The target is an amino acid-binding protein: MIAQISIFAENRKGAMRKLTDVLGNAGIDIIALVTNDSAEFGIVRMIVSDPALAEKRLAQSGYMVHKDLVMAVDLEDRPGGLNRLLASIDESNTNIDYLYISYDRALSVPIAVIHSGDLEELEQCLKNQGYHVRSTGNFI

The starting minibinder: RRRRRRRSRSDREARKAFLKAMIILVKFIVKEPLSKEEFKEAAKKEIGDDPDPRHLDFLLNLYDYVKDDREFAKDVLSFLKKKLEELER

Predicted starting complex, target first:
């Protein structure tokens, strides 16, 4: 499991640039980002290099931030890798809430980021099928 | 005689209305626990026959963040009130 930060943001011109400026000025890399929004407001979800510092700096800049645990699993770096992962998840007794794709630049590996109420069961299932599931380092 | 700012003004009023709805709903959570079903019904009452499904979807996402964390719910409430004040200024 790894840390994800959720940032509550207005859906306005320049909002994403302003948000990412805060992280850039703090020397924090954005590893993955997805948005899930309404017409006026949204939730920006990120995997970042230093979640604890990101949370602190975003809060100091007036953002509302929440931390969650998510699963990060390495995908095969060839066509169909995501579909094979989804087929493996379908064989389990687990449901996923959402999934998004990231990329590990250092290892040149595509990554699926998964949120579920059943992360422990899902992790066991995927490890048993030979997937590499990332452990949390200093993500908090 | 063109109303060049009509869309911008309409957007501002929509933001205010949605902020007011969120404030009311988070106040409920701060005062007492609500089930997801109770919150959903309260949310529908606050937004009415809103044609944009993203509004209810966002409110249900917000519920999931605040339902079990009363201190975070209070922080969210303060944040929303501040945002509404900024728009009314």
């Amino acid at each position: 499991m790894i840390a994800q930060i959720s940032i509550f943001a207005e859906n306005r011109k320049g909002a994403m640039r302003k948000l990412t400026d805060v992280l850039g000025n703090a020397g924090i890399d954005i590893i993955a980002l997805v948005t899930n929004d309404s017409a006026e407001f949204g939730i920006v979800r990120m995997i970042v290099s230093d979640p604890a510092l990101a949370e602190k700096r975003l809060a100091q800049s007036g953002y509302m931030v929440h931390k969650d645990l998510v699963m990060a699993v390495d995908l095969e770096d060839r066509p169909g890798g995501l579909n094979r992962l989804l087929a493996s998840i379908d064989e389990s007794n687990t449901n996923i809430d959402y999934l998004y794709i990231s990329y590990d630049r250092a290892l040149s590996v595509p990554i699926a980021v998964i949120h579920s109420g059943d992360l422990e069961e899902l992790e066991q299932c995927l490890k048993n099928q030979g997937y590499h599931v990332r452990s949390t380092g200093n993500f908090i | 005689r063109r109303r060049r700012r009509r869309r911008s003004r309409s957007d501002r009023e929509a933001r205010k209305a949605f902020l007011k709805a969120m404030i009311i709903l988070v106040k409920f959570i701060v005062k007492e626990p609500l089930s997801k079903e109770e919150f959903k019904e309260a949310a529908k009452k606050e937004i009415g026959d809103d044609p944009d499904p993203r509004h209810l979807d966002f409110l249900l996402n917000l519920y999931d963040y605040v339902k079990d964390d009363r201190e975070f719910a209070k922080d969210v409430l303060s944040f929303l009130k501040k945002k509404l004040e900024e728009l009314e200024r």

Every structure and effect on binding described here is computed, not measured in an experiment.

## Round 1

Binder F18 and L19 rest against target F41, and binder R54 against target S38 and A39. What is the binding outcome of F18Y, L19F and R54F?

Prediction: A large reduction, so the starting design remains the current lead. Binder F19 keeps target F41, but Y18 trades it for target E40, and F54 retains only target S38. Poorer coverage of the target's aromatic ring may contribute.

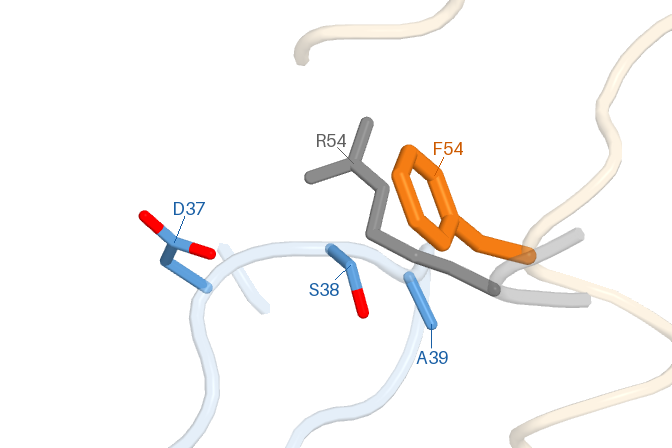
R54F near target D37, S38 and A39, with the old side chain gray, the new one orange and target residues blue. Each close-up shows one of several predicted models, with close polar atoms joined by dashes; the text follows the consensus of the predictions, so the two can differ.

## Round 2

Binder R15 hydrogen-bonds to the target backbone at N11 and E40, D52 grazes target A39, and V76 and F79 touch target M64. How would R15M, D52E, V76R and F79Y change the interaction?

Prediction: They would weaken it greatly, and are dropped. No reliable binding arrangement emerges, so contacts cannot explain the loss.

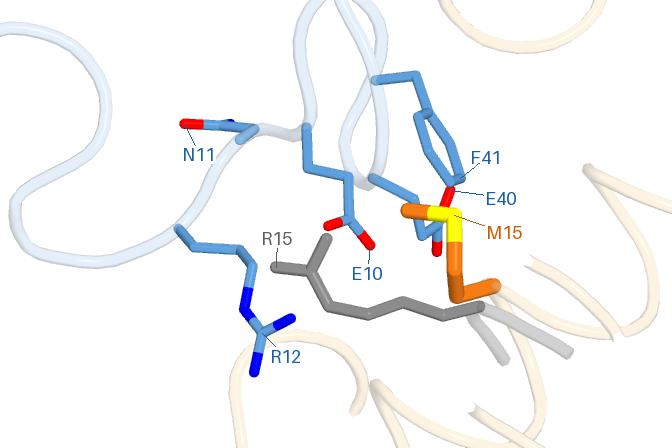
R15M overlaid on the earlier pose, near target N11, R12 and E40.

## Round 3

Binder F18 touches target F41, V76 touches target M64, and D52 and D57 skim target A39 and N36. Is the effect of F18M, D52E, D57Q and V76N on affinity positive, negative or null?

Prediction: Strongly negative, and the current lead stays. Again the binder cannot be placed reliably. This set and the previous one share D52E and a polar residue at binder position 76, making both suspects.

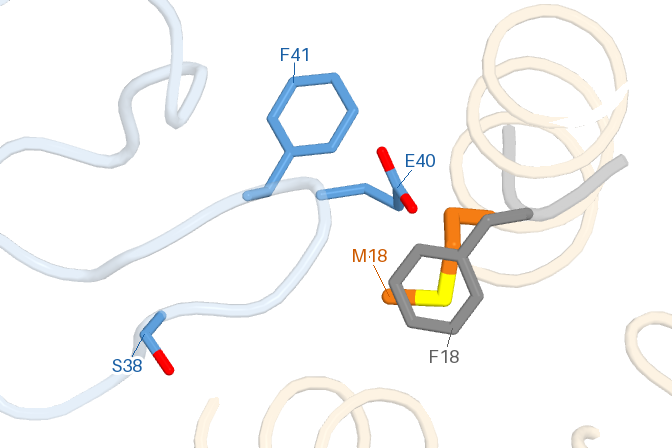
F18M near target S38, E40 and F41.

## Round 4

Binder F72 lies against target M64 and H66, while A14, D57 and K83 graze target E40, N36 and E10, respectively. Up, down or flat: how do A14M, D57P, F72L and K83R affect binding?

Prediction: Down, so none is kept. Binder R83 forms a salt bridge with target E10, but L72 loses target M64. The smaller side chain may cost packing, and proline may strain the binder's third helix.

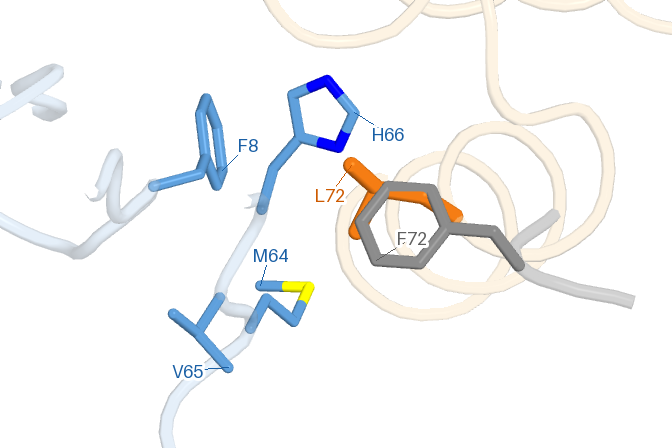
F72L near target M64, V65 and H66.

## Round 5

Binder F58 covers target S38, F41, G42 and I43, R54 meets target S38 and A39, and K83 brushes target E10. What is the binding outcome of R54F, F58D and K83Y?

Prediction: A reduction, leaving the current lead in place. The binder shifts, with D58 hydrogen-bonding to the target's A39–F41 backbone and Y83 to target E10. These bonds probably cannot repay the loss of a well-packed ring.

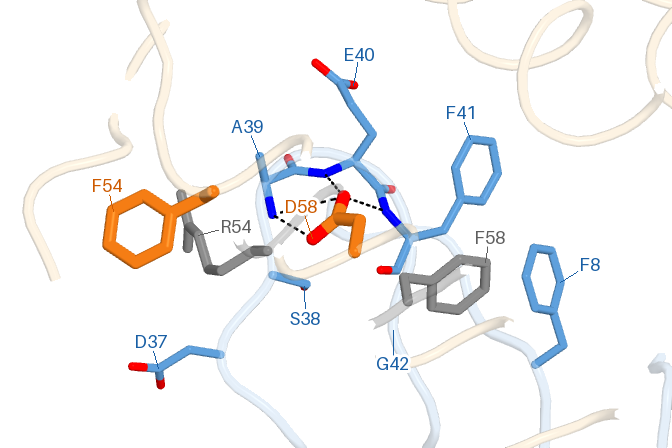
F58D and R54F near the target stretch from D37 to G42.

## Round 6

Binder R15 hydrogen-bonds to the target backbone, Y65 hydrogen-bonds to target S6 and R45, and D75 skims target M64. How would R15L, Y65M and D75E change the interaction?

Prediction: They would strengthen it, and this becomes the current lead. Binder L15 touches target E40, M65 lies across target S6, F8 and I43, and E75 stays peripheral. Flexible, nonpolar methionine may suit this largely hydrophobic patch, though no substitution is tested alone.

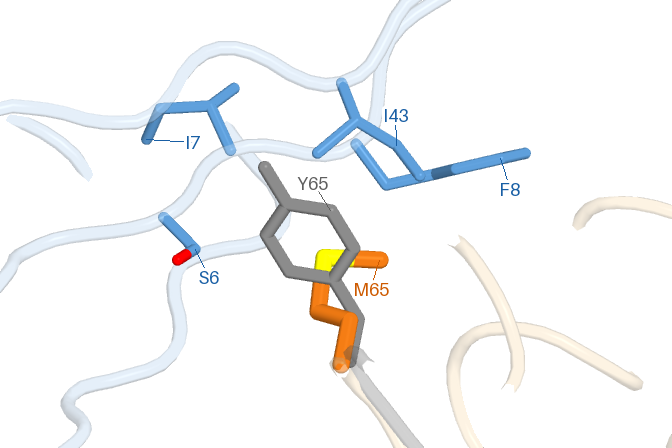
Y65M near target S6, F8 and I43, with the old binder overlaid on the new pose.

## Round 7

Binder N61 touches target N36 and hydrogen-bonds to target R45, while V76 now meets target F8. Is the effect of N61H and V76M on affinity positive, negative or null?

Prediction: Positive, and both carry forward. Binder H61 hydrogen-bonds to target N36 and R45 and reaches target Y98, while M76 spans target F8 and M64. Each larger side chain seems to match its surroundings, one polar and one greasy.

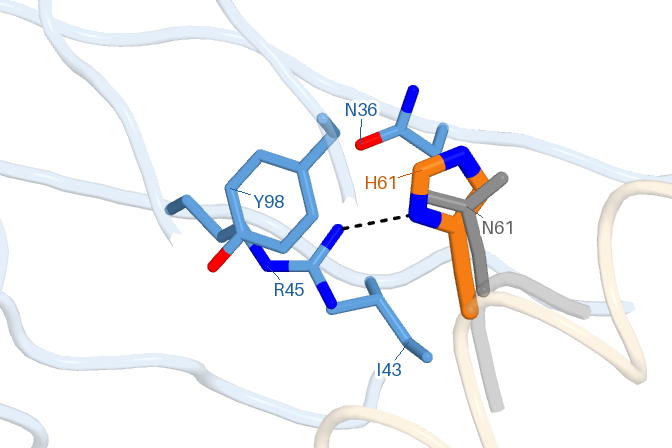
N61H near target N36, R45 and Y98.

## Round 8

Binder L62 contacts target F8, and F72 lies along target M64, V65 and H66. Up, down or flat: how do L62V and F72E affect binding?

Prediction: Sharply down, so both are discarded. The modelled placement is uncertain, but shortening one side chain and charging the other plausibly removes hydrophobic packing.

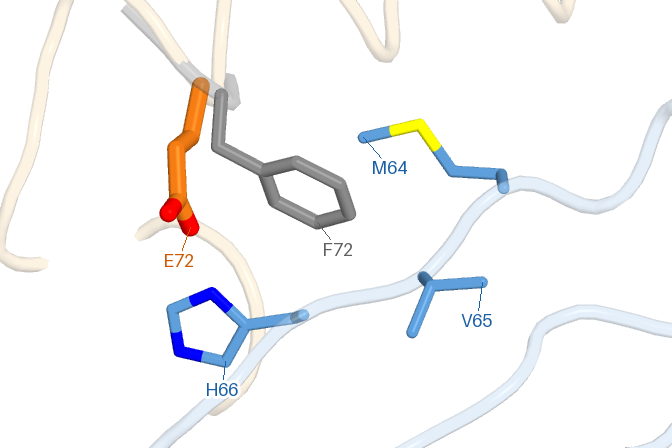
F72E near target M64, V65 and H66.

## Round 9

Binder F18 touches target S38 and F41, R54 meets target S38 and A39, M65 covers target S6–F8 and I43, and K83 pairs with target E10. What is the binding outcome of F18Y, R54Y, M65Q and K83G?

Prediction: A large reduction, and the current lead holds. No dependable complex emerges. Polar glutamine on a greasy patch and removal of the lysine's charge are possible causes.

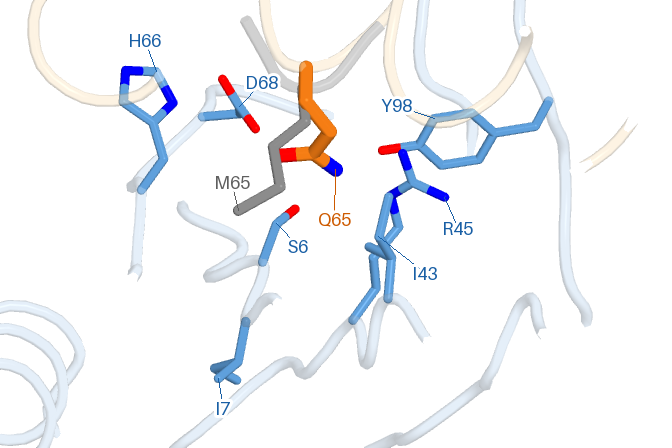
M65Q overlaid on the earlier pose, near target S6, I7 and I43.

## Round 10

Binder F79 sits against target F8 and M64, while R6 and D57 make no lasting contact. How would R6G, D57N and F79Y change the interaction?

Prediction: They likely wouldn't change it, and are not adopted. Binder Y79 keeps both partners, suggesting room for a hydroxyl, while G6 and N57 stay unengaged.

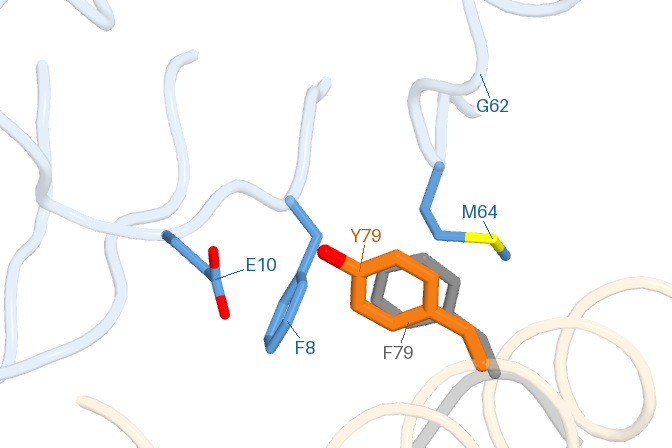
F79Y near target F8, E10 and M64.

## Round 11

Binder M22 bridges target F8 and F41, and D64 sits against the like-charged target D97. Is the effect of M22F and D64T on affinity positive, negative or null?

Prediction: Strongly negative, so neither stays. Binder T64 hydrogen-bonds to target R45, but F22 only grazes target F8, and binder L15 and F18 lose target F41. The rigid ring may disrupt this cluster, outweighing any relief of charge repulsion.

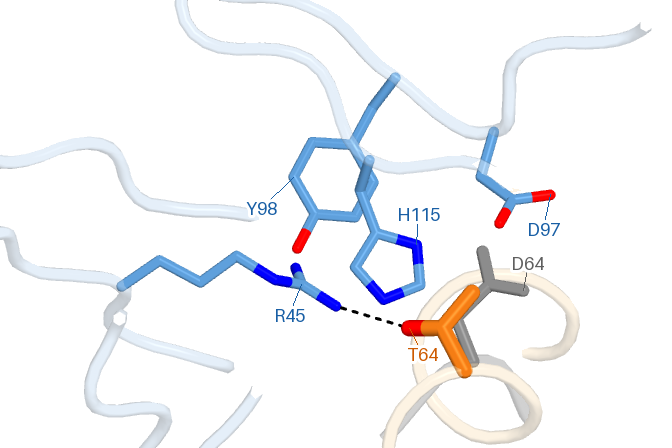
Binder D64T near target R45, D97 and Y98.

## Round 12

Binder F58 nestles among target F8, F41, I43 and their neighbors, L80 touches target F8, and K83 pairs with target E10. Up, down or flat: how do F58G, L80P and K83R affect binding?

Prediction: Far down, and the current lead is retained. Binder G58 hardly reaches the target, and P80 and R83 disengage. Glycine probably leaves a cavity, while proline may distort the fourth helix.

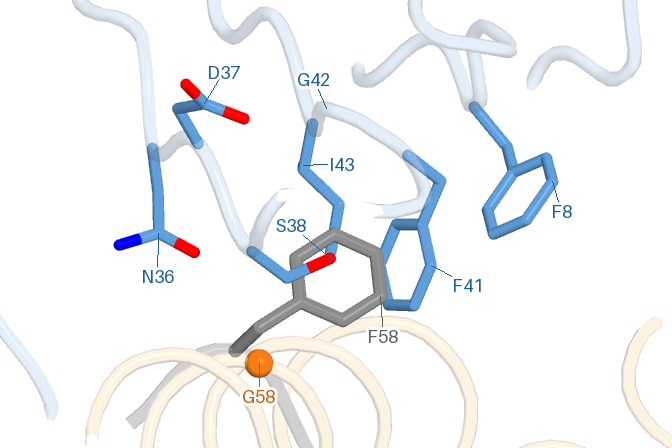
F58G near target F8, S38, F41 and I43.

## Round 13

Binder F18 touches target S38 and F41, F79 touches target F8 and M64, and R3 and A14 have no stable partners. What is the binding outcome of R3P, A14S, F18M and F79Y?

Prediction: An improvement, and all four join the current lead. Binder S14 hydrogen-bonds to target E40, M18 contacts target E40 and F41, Y79 keeps its partners, and P3 stays free. A better grip on the target loop may explain the gain. F18M and F79Y both appeared in losing sets, so a set's fate need not apply to each member.

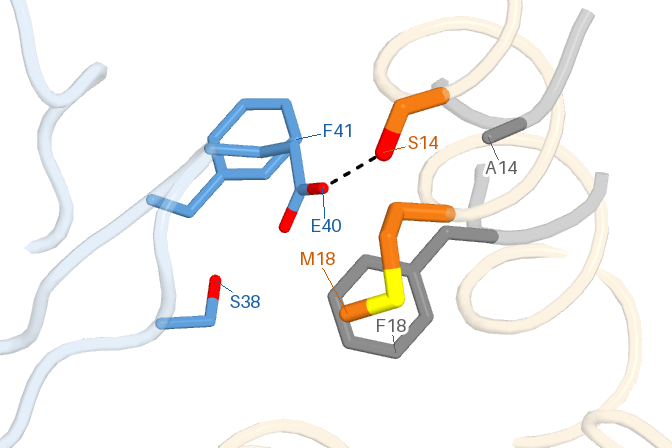
F18M and A14S near target S38, E40 and F41.

## Round 14

Binder D64 still abuts target D97, and L80 touches target F8. How would D64H and L80F change the interaction?

Prediction: They likely wouldn't change it, and are left out. Both new residues keep the same partners. The like-charge pairing disappears, but binder M65 loses target F8, perhaps offsetting any benefit.

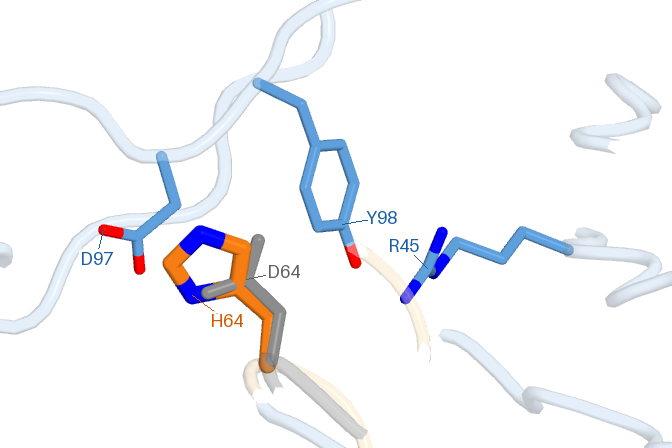
Binder D64H near target R45, D97 and Y98.

## Round 15

Binder L62 rests on target F8, while binder loop residues R4 and E32 lack consistent target contacts. Is the effect of R4Y, E32G and L62Y on affinity positive, negative or null?

Prediction: Strongly negative, so the set is dropped. Binder Y62 loses target F8 and only brushes target I43. Together with L62V, this suggests a site fitted to leucine's size and shape.

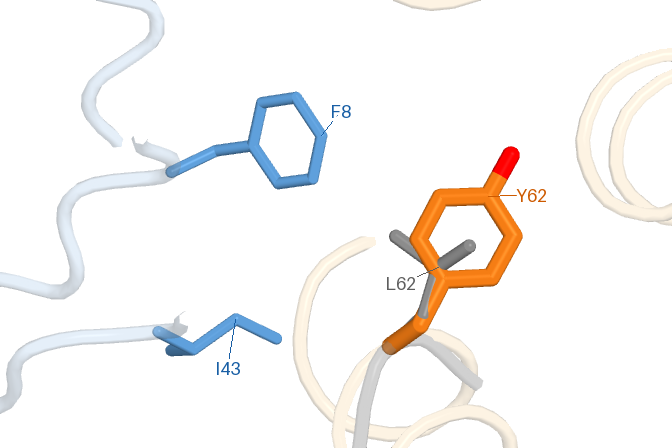
L62Y near target F8 and I43.

## Round 16

Binder L15 touches target E40 and F41, D64 adjoins target D97, and D69 hydrogen-bonds to target H66. Up, down or flat: how do L15I, D64G and D69N affect binding?

Prediction: Down, and the current lead stands. Binder I15 keeps its partners, but G64 and N69 lose theirs, and binder K67 loses its salt bridge to target D97. Glycine may loosen the third helix.

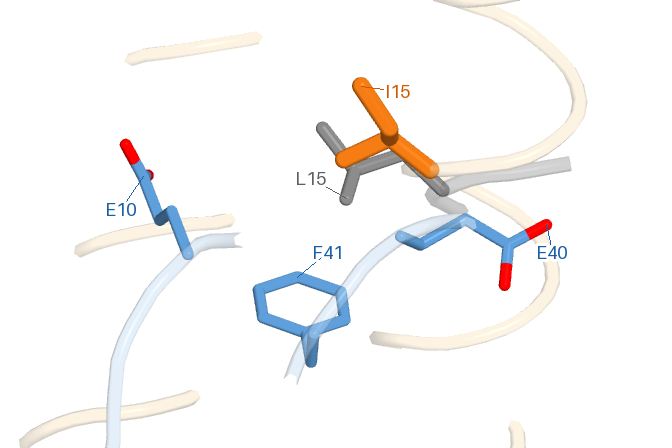
L15I near target E10, E40 and F41.

## What the predictions favor

The best design combines rounds 6, 7 and 13 and is predicted to bind far better than the start: RRPRRRRSRSDRESLKAMLKAMIILVKFIVKEPLSKEEFKEAAKKEIGDDPDPRHLDFLLHLYDMVKDDREFAKEMLSYLKKKLEELER

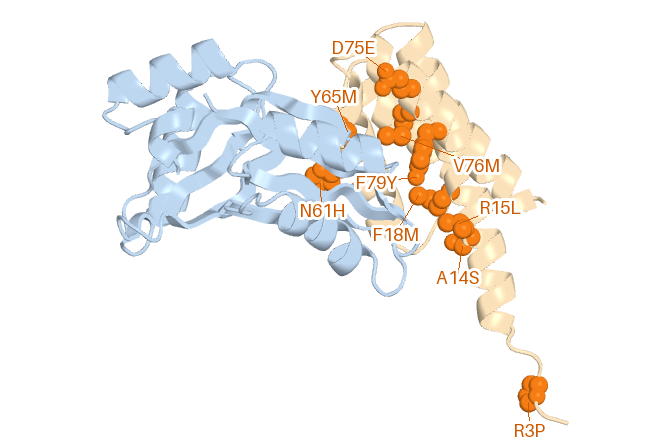
The whole final complex, with the target pale blue, the binder pale orange and side chains that differ from the start as orange spheres.

The predictions favor hydrophobic coverage of target F8, F41, I43 and M64. On the binder, that means phenylalanine at 58 and 72, leucine at 15, 19 and 62, and flexible methionine at 18, 22, 65 and 76. Position 79 appears to accept phenylalanine or tyrosine, and 80 leucine or phenylalanine.

Around this core, the modelled interface uses polar partners: binder S14 and H55 for target E40, H61 for target N36 and R45, K67 for target D97, and D69 for target H66.

Because substitutions came in groups, individual preferences remain inferences. Still, the predictions argue against stripping the ring from binder position 58 or 72, resizing 62, enlarging 22, making 65 or 76 polar, and placing glycine or proline where helices meet the target. They give little support to gaining a hydrogen bond at the expense of core packing.